# Fitting a minibinder to a YbjN domain

How do you hold on to a protein surface where greasy and charged groups sit side by side? Our site, on a YbjN domain-containing protein from a Gemmatimonadota bacterium, offers aromatic rings on its strands, with arginines, carboxylates and polar loops around them. A binder must cover the rings without leaving nearby charges buried and unpaired.

The target: MPPQFQNENQAKVYEKVATILKEQFGAQARANDTAPQFNIRAGSAWVTVSVHPINERFTVVRAFSWVVTGAEPTPELRQYLLEENFGMRFGAYAMEPGTNDILFTHALVGEGLDTDELMWTVMAVANTADDGDDKIVQRFGGQRAVDRT

The starting minibinder, 74 residues long: MIYLEFPVGRELKSPEKRKEFRRLFLQFLNENEDSDDEDYNAGYRRFMEAARRLAEEDRRENRRRRRGDRGDDR

Co-folded model of the target and the binder:
Amino acid sequence: MPPQFQNENQAKVYEKVATILKEQFGAQARANDTAPQFNIRAGSAWVTVSVHPINERFTVVRAFSWVVTGAEPTPELRQYLLEENFGMRFGAYAMEPGTNDILFTHALVGEGLDTDELMWTVMAVANTADDGDDKIVQRFGGQRAVDRT
Amino acid sequence: MIYLEFPVGRELKSPEKRKEFRRLFLQFLNENEDSDDEDYNAGYRRFMEAARRLAEEDRRENRRRRRGDRGDDR
């Protein structure tokens, strides 16, 4: 059931990430069948972690979460997101072109990352997704991505 | 960028299809929060099948729009 890798470096990074996530999250970290990605339930957030080649030598590990959908993409919302990003240690809000879905995302180079870097990243994404969704919806509308619909 | 993590997702050009992709993905996650690995991955494969169908529909709709935009009818 493991994914098919494009190169040896991607496979090595994938196995490192899998080992870290299993140790840190146990059953809450789920490996996806046939894709080099994981889904982690952390608090009330789902964090997706993916492992993709940049080239033959380097691999990106990206953690992200959908935060809010359906908010009006006003200048005020855009300013708010930029100002919140200024204070972030890890990651940033992003607005998906066309849909205006709001995500929180952070990327790392996989070859050099360790447990501390990955864990700080996953938890920053999870905590920001959990804490940020209500604040955005209250002021700008839309719905929290974590709501089951 | 985010779509690159989902090869099928990067083929989706329509915002409506991208929203449906996200909806299906989050629904899969929520429905399988407590599933064992076998059921989780069966759900993931069903999500991927549905996502492939979205990409097919998106390609068909884009072809129809291009023909209609050129005034080619009948």

All the structures and binding changes we discuss are computed from predicted interfaces, not measured.

The binder's N-terminal loop lies against the target's F64 and W66, its first helix runs past the target's W66 and W46, and its second helix meets the target's R30 to D33. Each variant is built on the best design so far, the current lead, and compared with it. Substitutions always refer to the binder.

## N30D and S35V

The binder's N30 hydrogen-bonds to the target's W46 and rests against its R148, while S35 binds the target's R30 through a backbone hydrogen bond. Once N30D and S35V are in the sequence, predicted affinity is essentially unchanged. D30 trades the hydrogen bond for a salt bridge to the target's R148, perhaps an even exchange, and V35 keeps the backbone contact. The starting design remains the lead.

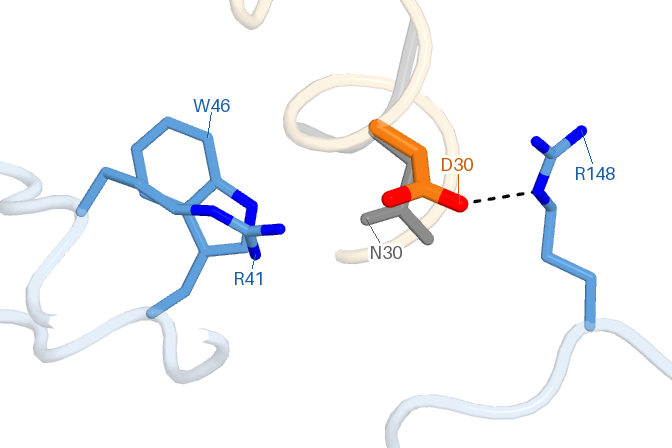
N30D beside the target's R41, W46 and R148, with the old side chain gray, the new one orange and target residues blue. Throughout, dashed lines are the polar contacts of just the one model drawn; only those that persist from model to model count as bonds in the text.

## R22Y and F25M

In the first helix, R22 touches the target's W66 and T69 and pairs with its D101. F25 lies against the target's N39 and W66. With R22Y and F25M in place, modelled binding is far weaker, and no reliable pose emerges. Losing both a charge pair and a ring beside the target's W66 could explain this, but we cannot divide the blame.

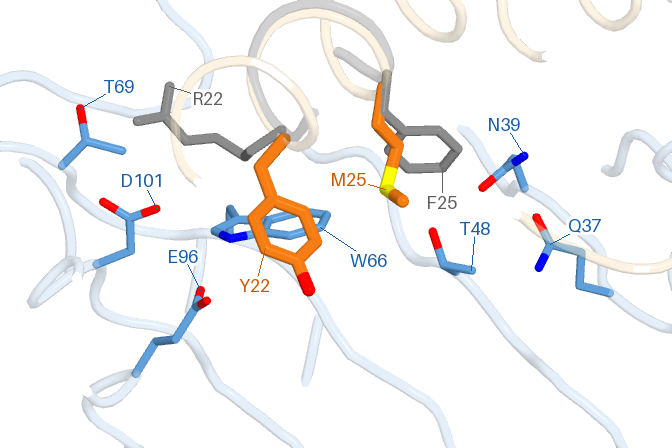
R22Y and F25M laid onto the earlier pose, near the target's N39, W66 and D101.

## L29I and Y40R

Let's talk about L29I and Y40R. The leucine nestles against the target's N39 and W46, and the tyrosine leans on the target's R30 while hydrogen-bonding to its N32 and N39. The pair badly hurts predicted binding, leaving the binder's placement uncertain. Isoleucine branches closer to the backbone and may fit poorly, while the new arginine could repel the target's R30.

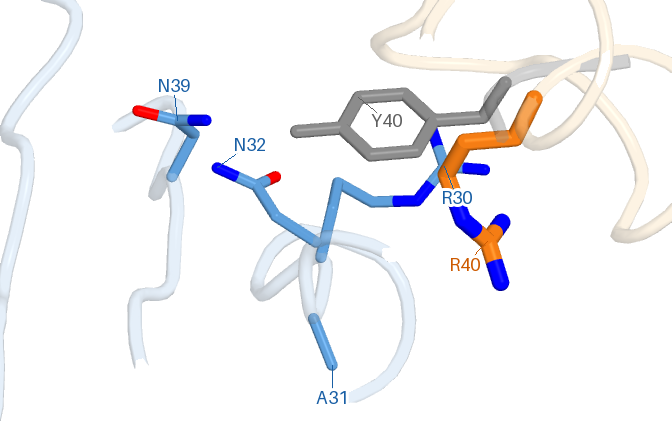
Y40R laid onto the earlier pose, near the target's R30, N32 and N39.

## D36E and Y44N

The binder's D36 makes a backbone hydrogen bond with the target's R30, and Y44 covers the target's N32 and D33. After D36E and Y44N, expected affinity stays about level. E36 only grazes the target's R30, but N44 hydrogen-bonds to its N32 and T34. This polar loop seems to accept an amide in place of a ring. The lead stands.

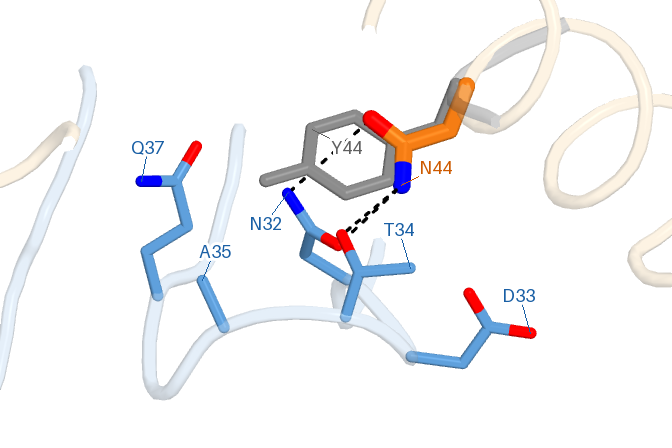
Y44N beside the target's N32, D33 and T34.

## L4A and D36N

L4 binds the target's H52 through the backbone, as D36 does the target's R30. With L4A and D36N, computed binding is about the same as the lead's, so neither is kept. A4 drifts from the histidine, N36 retains its bond, and the binder's Y3 reaches the target's W66. Neither original side chain appears essential.

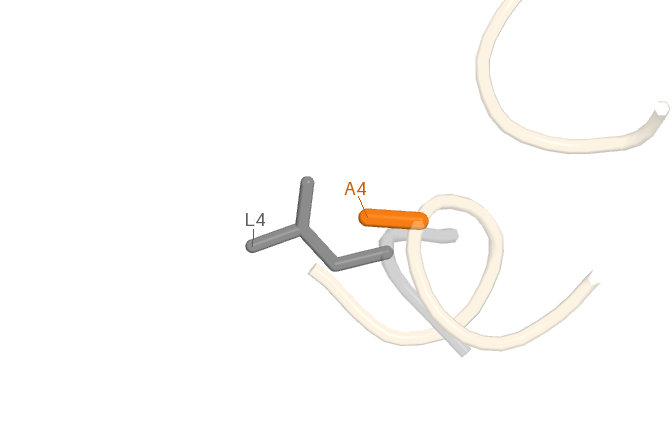
L4A, with no target residue close enough to be drawn.

## P15S and R22W

Now take P15S and R22W. The proline touches the target's G98, and the arginine bridges to the target's D101 beside its W66. These substitutions hurt predicted binding. S15 preserves the glycine contact and W22 still meets the target's W66, but the salt bridge disappears, and the binder's F25 leaves that tryptophan. A bulky ring probably cannot make up for an abandoned carboxylate.

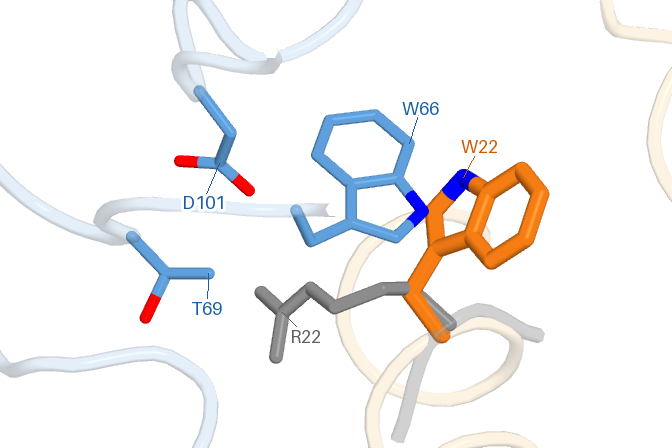
R22W beside the target's W66, T69 and D101.

## F6L and S35Y

The binder's F6 spans the target's Q37, F64 and W66, and S35 has its backbone bond to the target's R30. Once F6L and S35Y are introduced, predicted affinity hardly moves. L6 retains only the target's F64, while Y35 keeps the backbone bond, which needs no particular side chain. New contacts from the binder's I2 and R18 may offset the smaller leucine. The lead is unchanged.

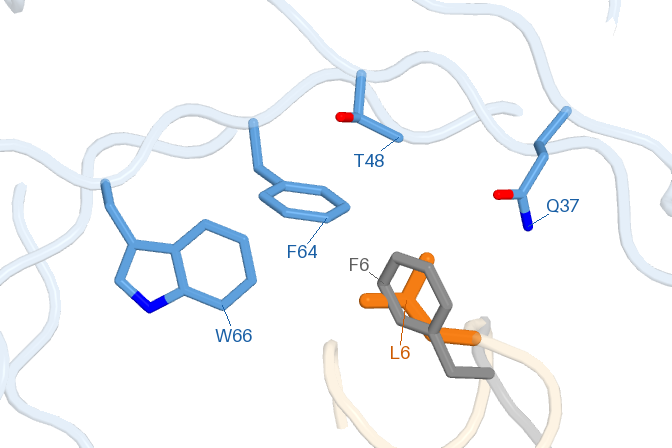
F6L beside the target's Q37, F64 and W66.

## R22Y and R45M

Both arginines form salt bridges, R22 with the target's D101 and R45 with its D33. With R22Y and R45M in place, modelled binding is much weaker, and the binder has no convincing position. Tyrosine at 22 has now fared badly with different partners, which makes it a suspect, although losing the other bridge may also matter.

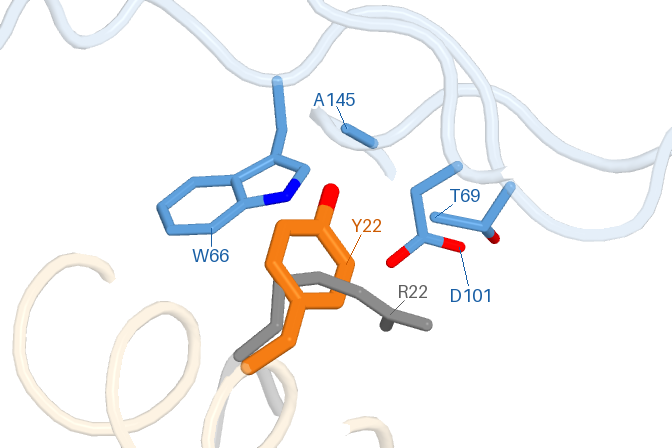
R22Y laid onto the earlier pose, near the target's W66, T69 and D101.

## R22N and L26V

Consider R22N and L26V. Both original residues rest on the target's W66, with the arginine also pairing with its D101. Predicted binding is little changed, and the lead stays. N22 keeps the tryptophan contact and hydrogen-bonds to the target's E96 and D101, while the binder's K19 takes over the salt bridge. V26 touches the target's W66, A145 and R148. Arginine seems replaceable when the target's D101 still has partners.

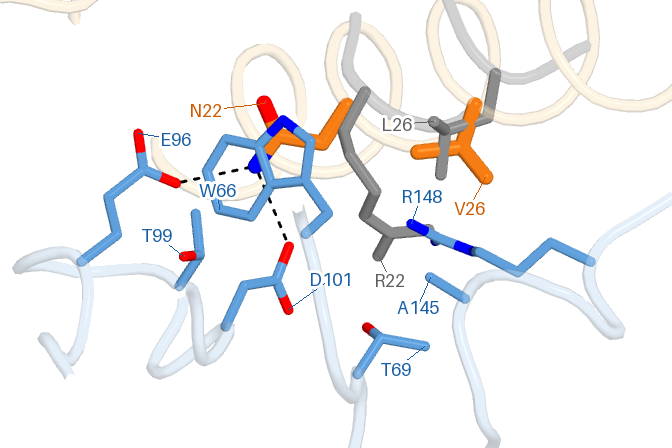
R22N and L26V near the target's W66, E96, D101 and A145.

## K19R and D39A

The binder's K19 touches the target's T99, while its D39 has no lasting contact. After K19R and D39A, expected affinity is much the same. R19 adds a hydrogen bond to the backbone of the target's G98, and A39 remains unengaged. An exposed bond may gain little over bonding to water. We keep the lead.

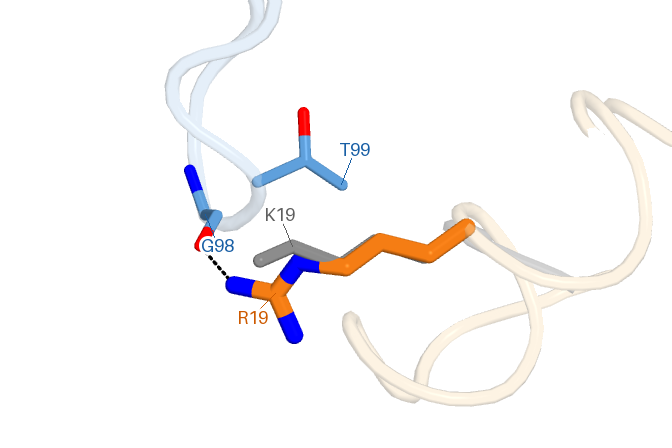
K19R beside the target's G98 and T99.

## P15D and F25S

P15 meets the target's G98, and F25 meets its N39 and W66. With P15D and F25S, computed binding roughly matches the lead's, and the variant is set aside. D15 still touches the glycine, but S25 has no steady partner. The contacts do not explain why losing the ring costs so little.

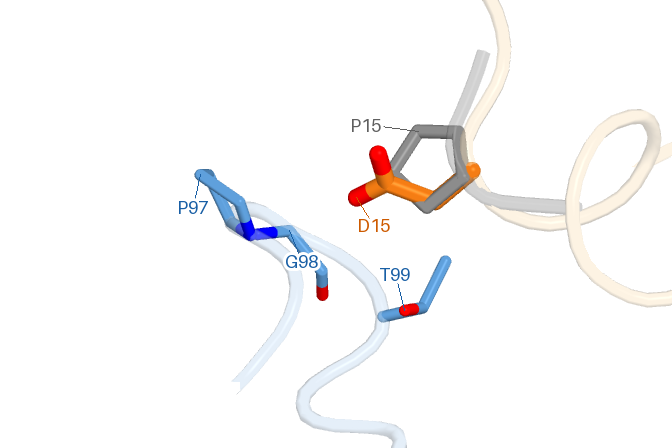
P15D beside the target's P97, G98 and T99.

## L29Y and E33D

Let's turn to L29Y and E33D. Both original side chains rest on the target's W46, with the leucine also touching its N39 and the glutamate pairing with its R41. The change severely hurts predicted binding, and no dependable pose remains. Tyrosine may be too large for the leucine's niche, and aspartate may be too short to reach the arginine.

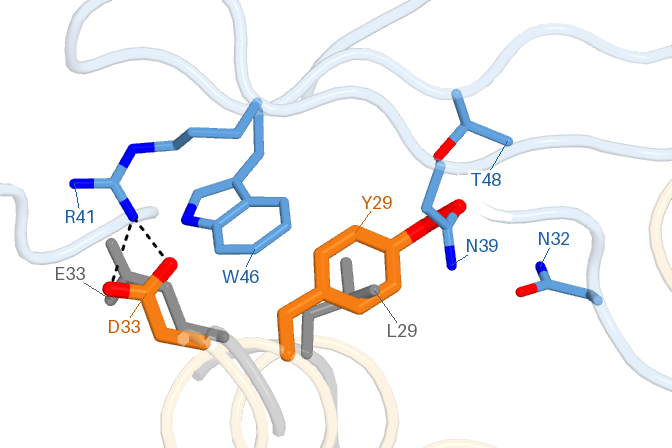
L29Y and E33D near the target's N39, R41 and W46.

## M1S and F25H

The binder's M1 has no steady contact, and F25 sits against the target's N39 and W66. Once M1S and F25H are in the sequence, predicted affinity is higher, and this variant becomes the current lead. H25 hydrogen-bonds to the target's W66. S1 stays unengaged, but the binder's I2 now reaches that tryptophan, and its R18 meets the target's E96 and P97. Either the new bond or a resettled N-terminus could be responsible.

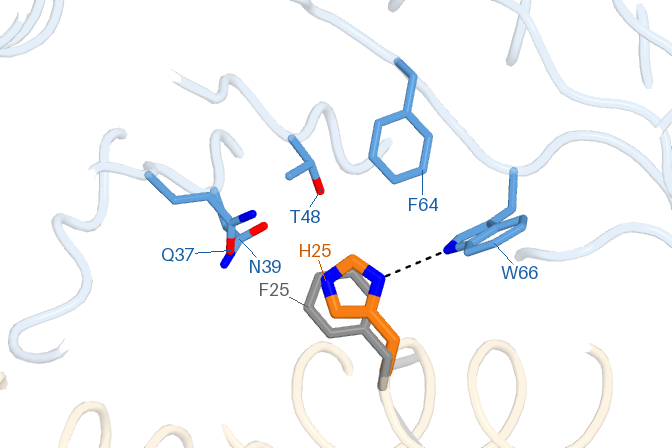
F25H near the target's N39, F64 and W66.

## L4R and E5D

In this lead, L4 only brushes the target's H52, while E5 touches the target's S50 and H52 and pairs with its R62. With L4R and E5D in place, modelled binding is about as strong as before, so neither is kept. R4 remains peripheral. D5 preserves the salt bridge and gains a backbone bond to the target's Q37, suggesting that either acid can serve here.

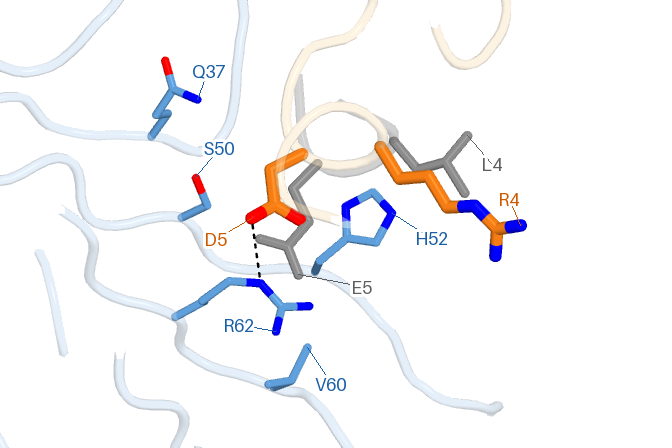
L4R and E5D near the target's Q37, S50, H52 and R62.

## R22S and R45Y

Next come R22S and R45Y, replacing the arginines paired with the target's D101 and D33, respectively. They hurt predicted binding, and the binder shifts. S22 touches the target's W66 and hydrogen-bonds to its E96, but loses its D101. Y45 holds the target's D33 with a hydrogen bond instead of a charge pair. Unlike asparagine, serine may be too short for the target's D101, though the tyrosine could share the cost.

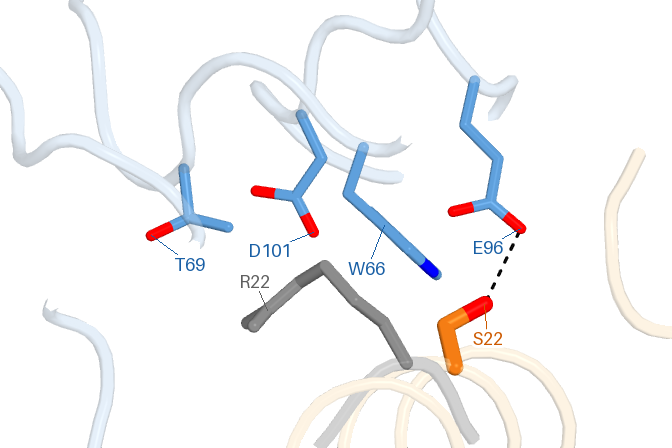
R22S near the target's W66, E96 and D101.

## H25F and M48E

The binder's H25 hydrogen-bonds to the target's W66, while M48 has no stable partner. After H25F and M48E, expected affinity is higher, and we have a new lead. F25 again covers the target's N39 and W66, and E48 hydrogen-bonds to the target's T34. The binder's S1 and the backbone of its I2 now bond to the target's E96. Added polar contacts at both ends plausibly help, and the histidine appears dispensable, though neither substitution is tested alone.

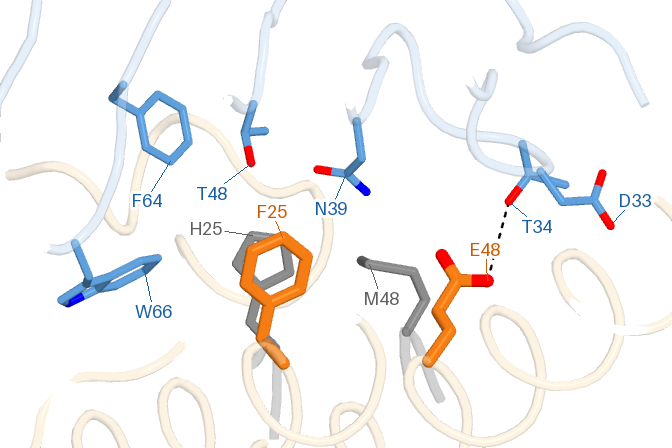
H25F and M48E near the target's T34, N39 and W66.

## S1F and F6P

S1 now hydrogen-bonds to the target's E96, and F6 spans its Q37, F64 and W66. With S1F and F6P, computed binding is far weaker, and the pose moves. F1 finds no steady partner, P6 touches only the target's R62 and F64, and the binder's I2 loses the target's F64, W66 and E96. Leucine was tolerated at position 6, so proline's rigid backbone, the missing serine hydroxyl, or both may dislodge this loop.

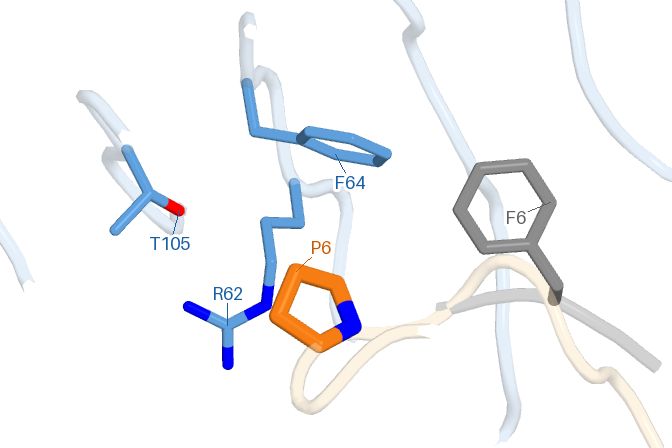
F6P near the target's R62, F64 and T105, with the old binder laid onto the new pose.

## Y3D and L29A

Let's look at Y3D and L29A. The tyrosine lies against the target's W66 and E96. The leucine touches the target's N39 and W46, with a backbone bond to the latter. The pair greatly hurts predicted binding. D3 makes no lasting contact, A29 keeps only its packing against the target's W46, and the binder's S1 and I2 release the target's E96. Aspartate may be repelled by that glutamate, while alanine probably underfills the leucine's space.

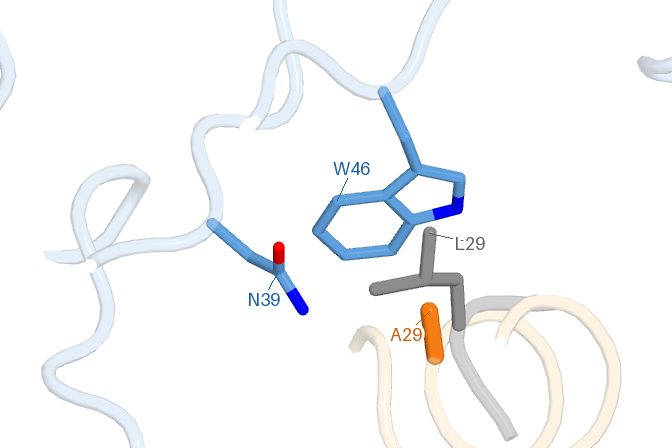
L29A beside the target's N39 and W46.

## L26A and F28L

The binder's L26 rests on the target's W66 and A145, while F28 just skims its N39. Once L26A and F28L are in the sequence, predicted affinity is far lower, with no trustworthy pose. Valine was tolerated at 26, so alanine may be too small. Alternatively, F28 may support the binder's own fold.

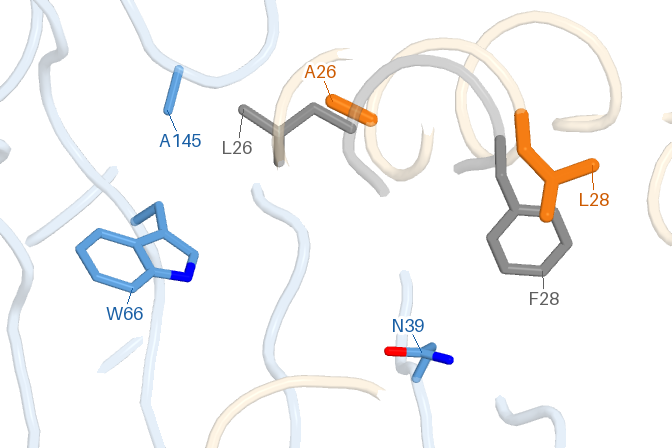
L26A and F28L near the target's N39, W66 and A145.

## What this target wants

The best design is the H25F and M48E variant, predicted to bind far better than the start. Because position 25 returns to phenylalanine, its only net substitutions are M1S and M48E.

The final sequence: SIYLEFPVGRELKSPEKRKEFRRLFLQFLNENEDSDDEDYNAGYRRFEEAARRLAEEDRRENRRRRRGDRGDDR

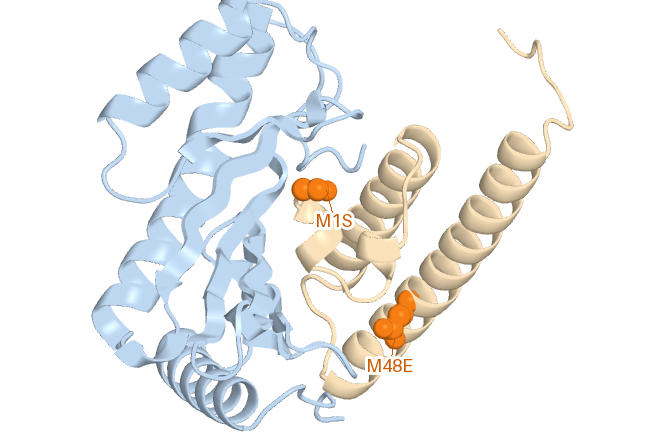
The final complex, with the target pale blue, the binder pale orange and side chains that differ from the start as orange spheres.

Substitutions come in pairs, so single-position advice is inference. The predictions favor hydrophobic cover for the target's F64 and W66, supplied by the binder's I2, Y3, F6, F25 and L26, though positions 6, 25 and 26 allow some smaller residues. Against the target's N39 and W46, they favor leucine at 29, since every variant replacing it fares far worse.

Around those rings, they favor matched polar groups. Binder position 22 suits arginine, or an amide that reaches the target's D101. An acid at 5 meets the target's R62, glutamate at 33 meets its R41, and arginine at 45 meets its D33. Tyrosine at 40 holds the target's R30, N32 and N39, while serine at 1 and glutamate at 48 add hydrogen bonds to its E96 and T34.

Binder positions 4, 15, 35 and 36 look permissive. The predictions argue against aromatic rings at 22 and against reshaping 29. More tentatively, they disfavor phenylalanine at 1, an acid at 3, proline at 6, alanine at 26 and a positive charge at 40.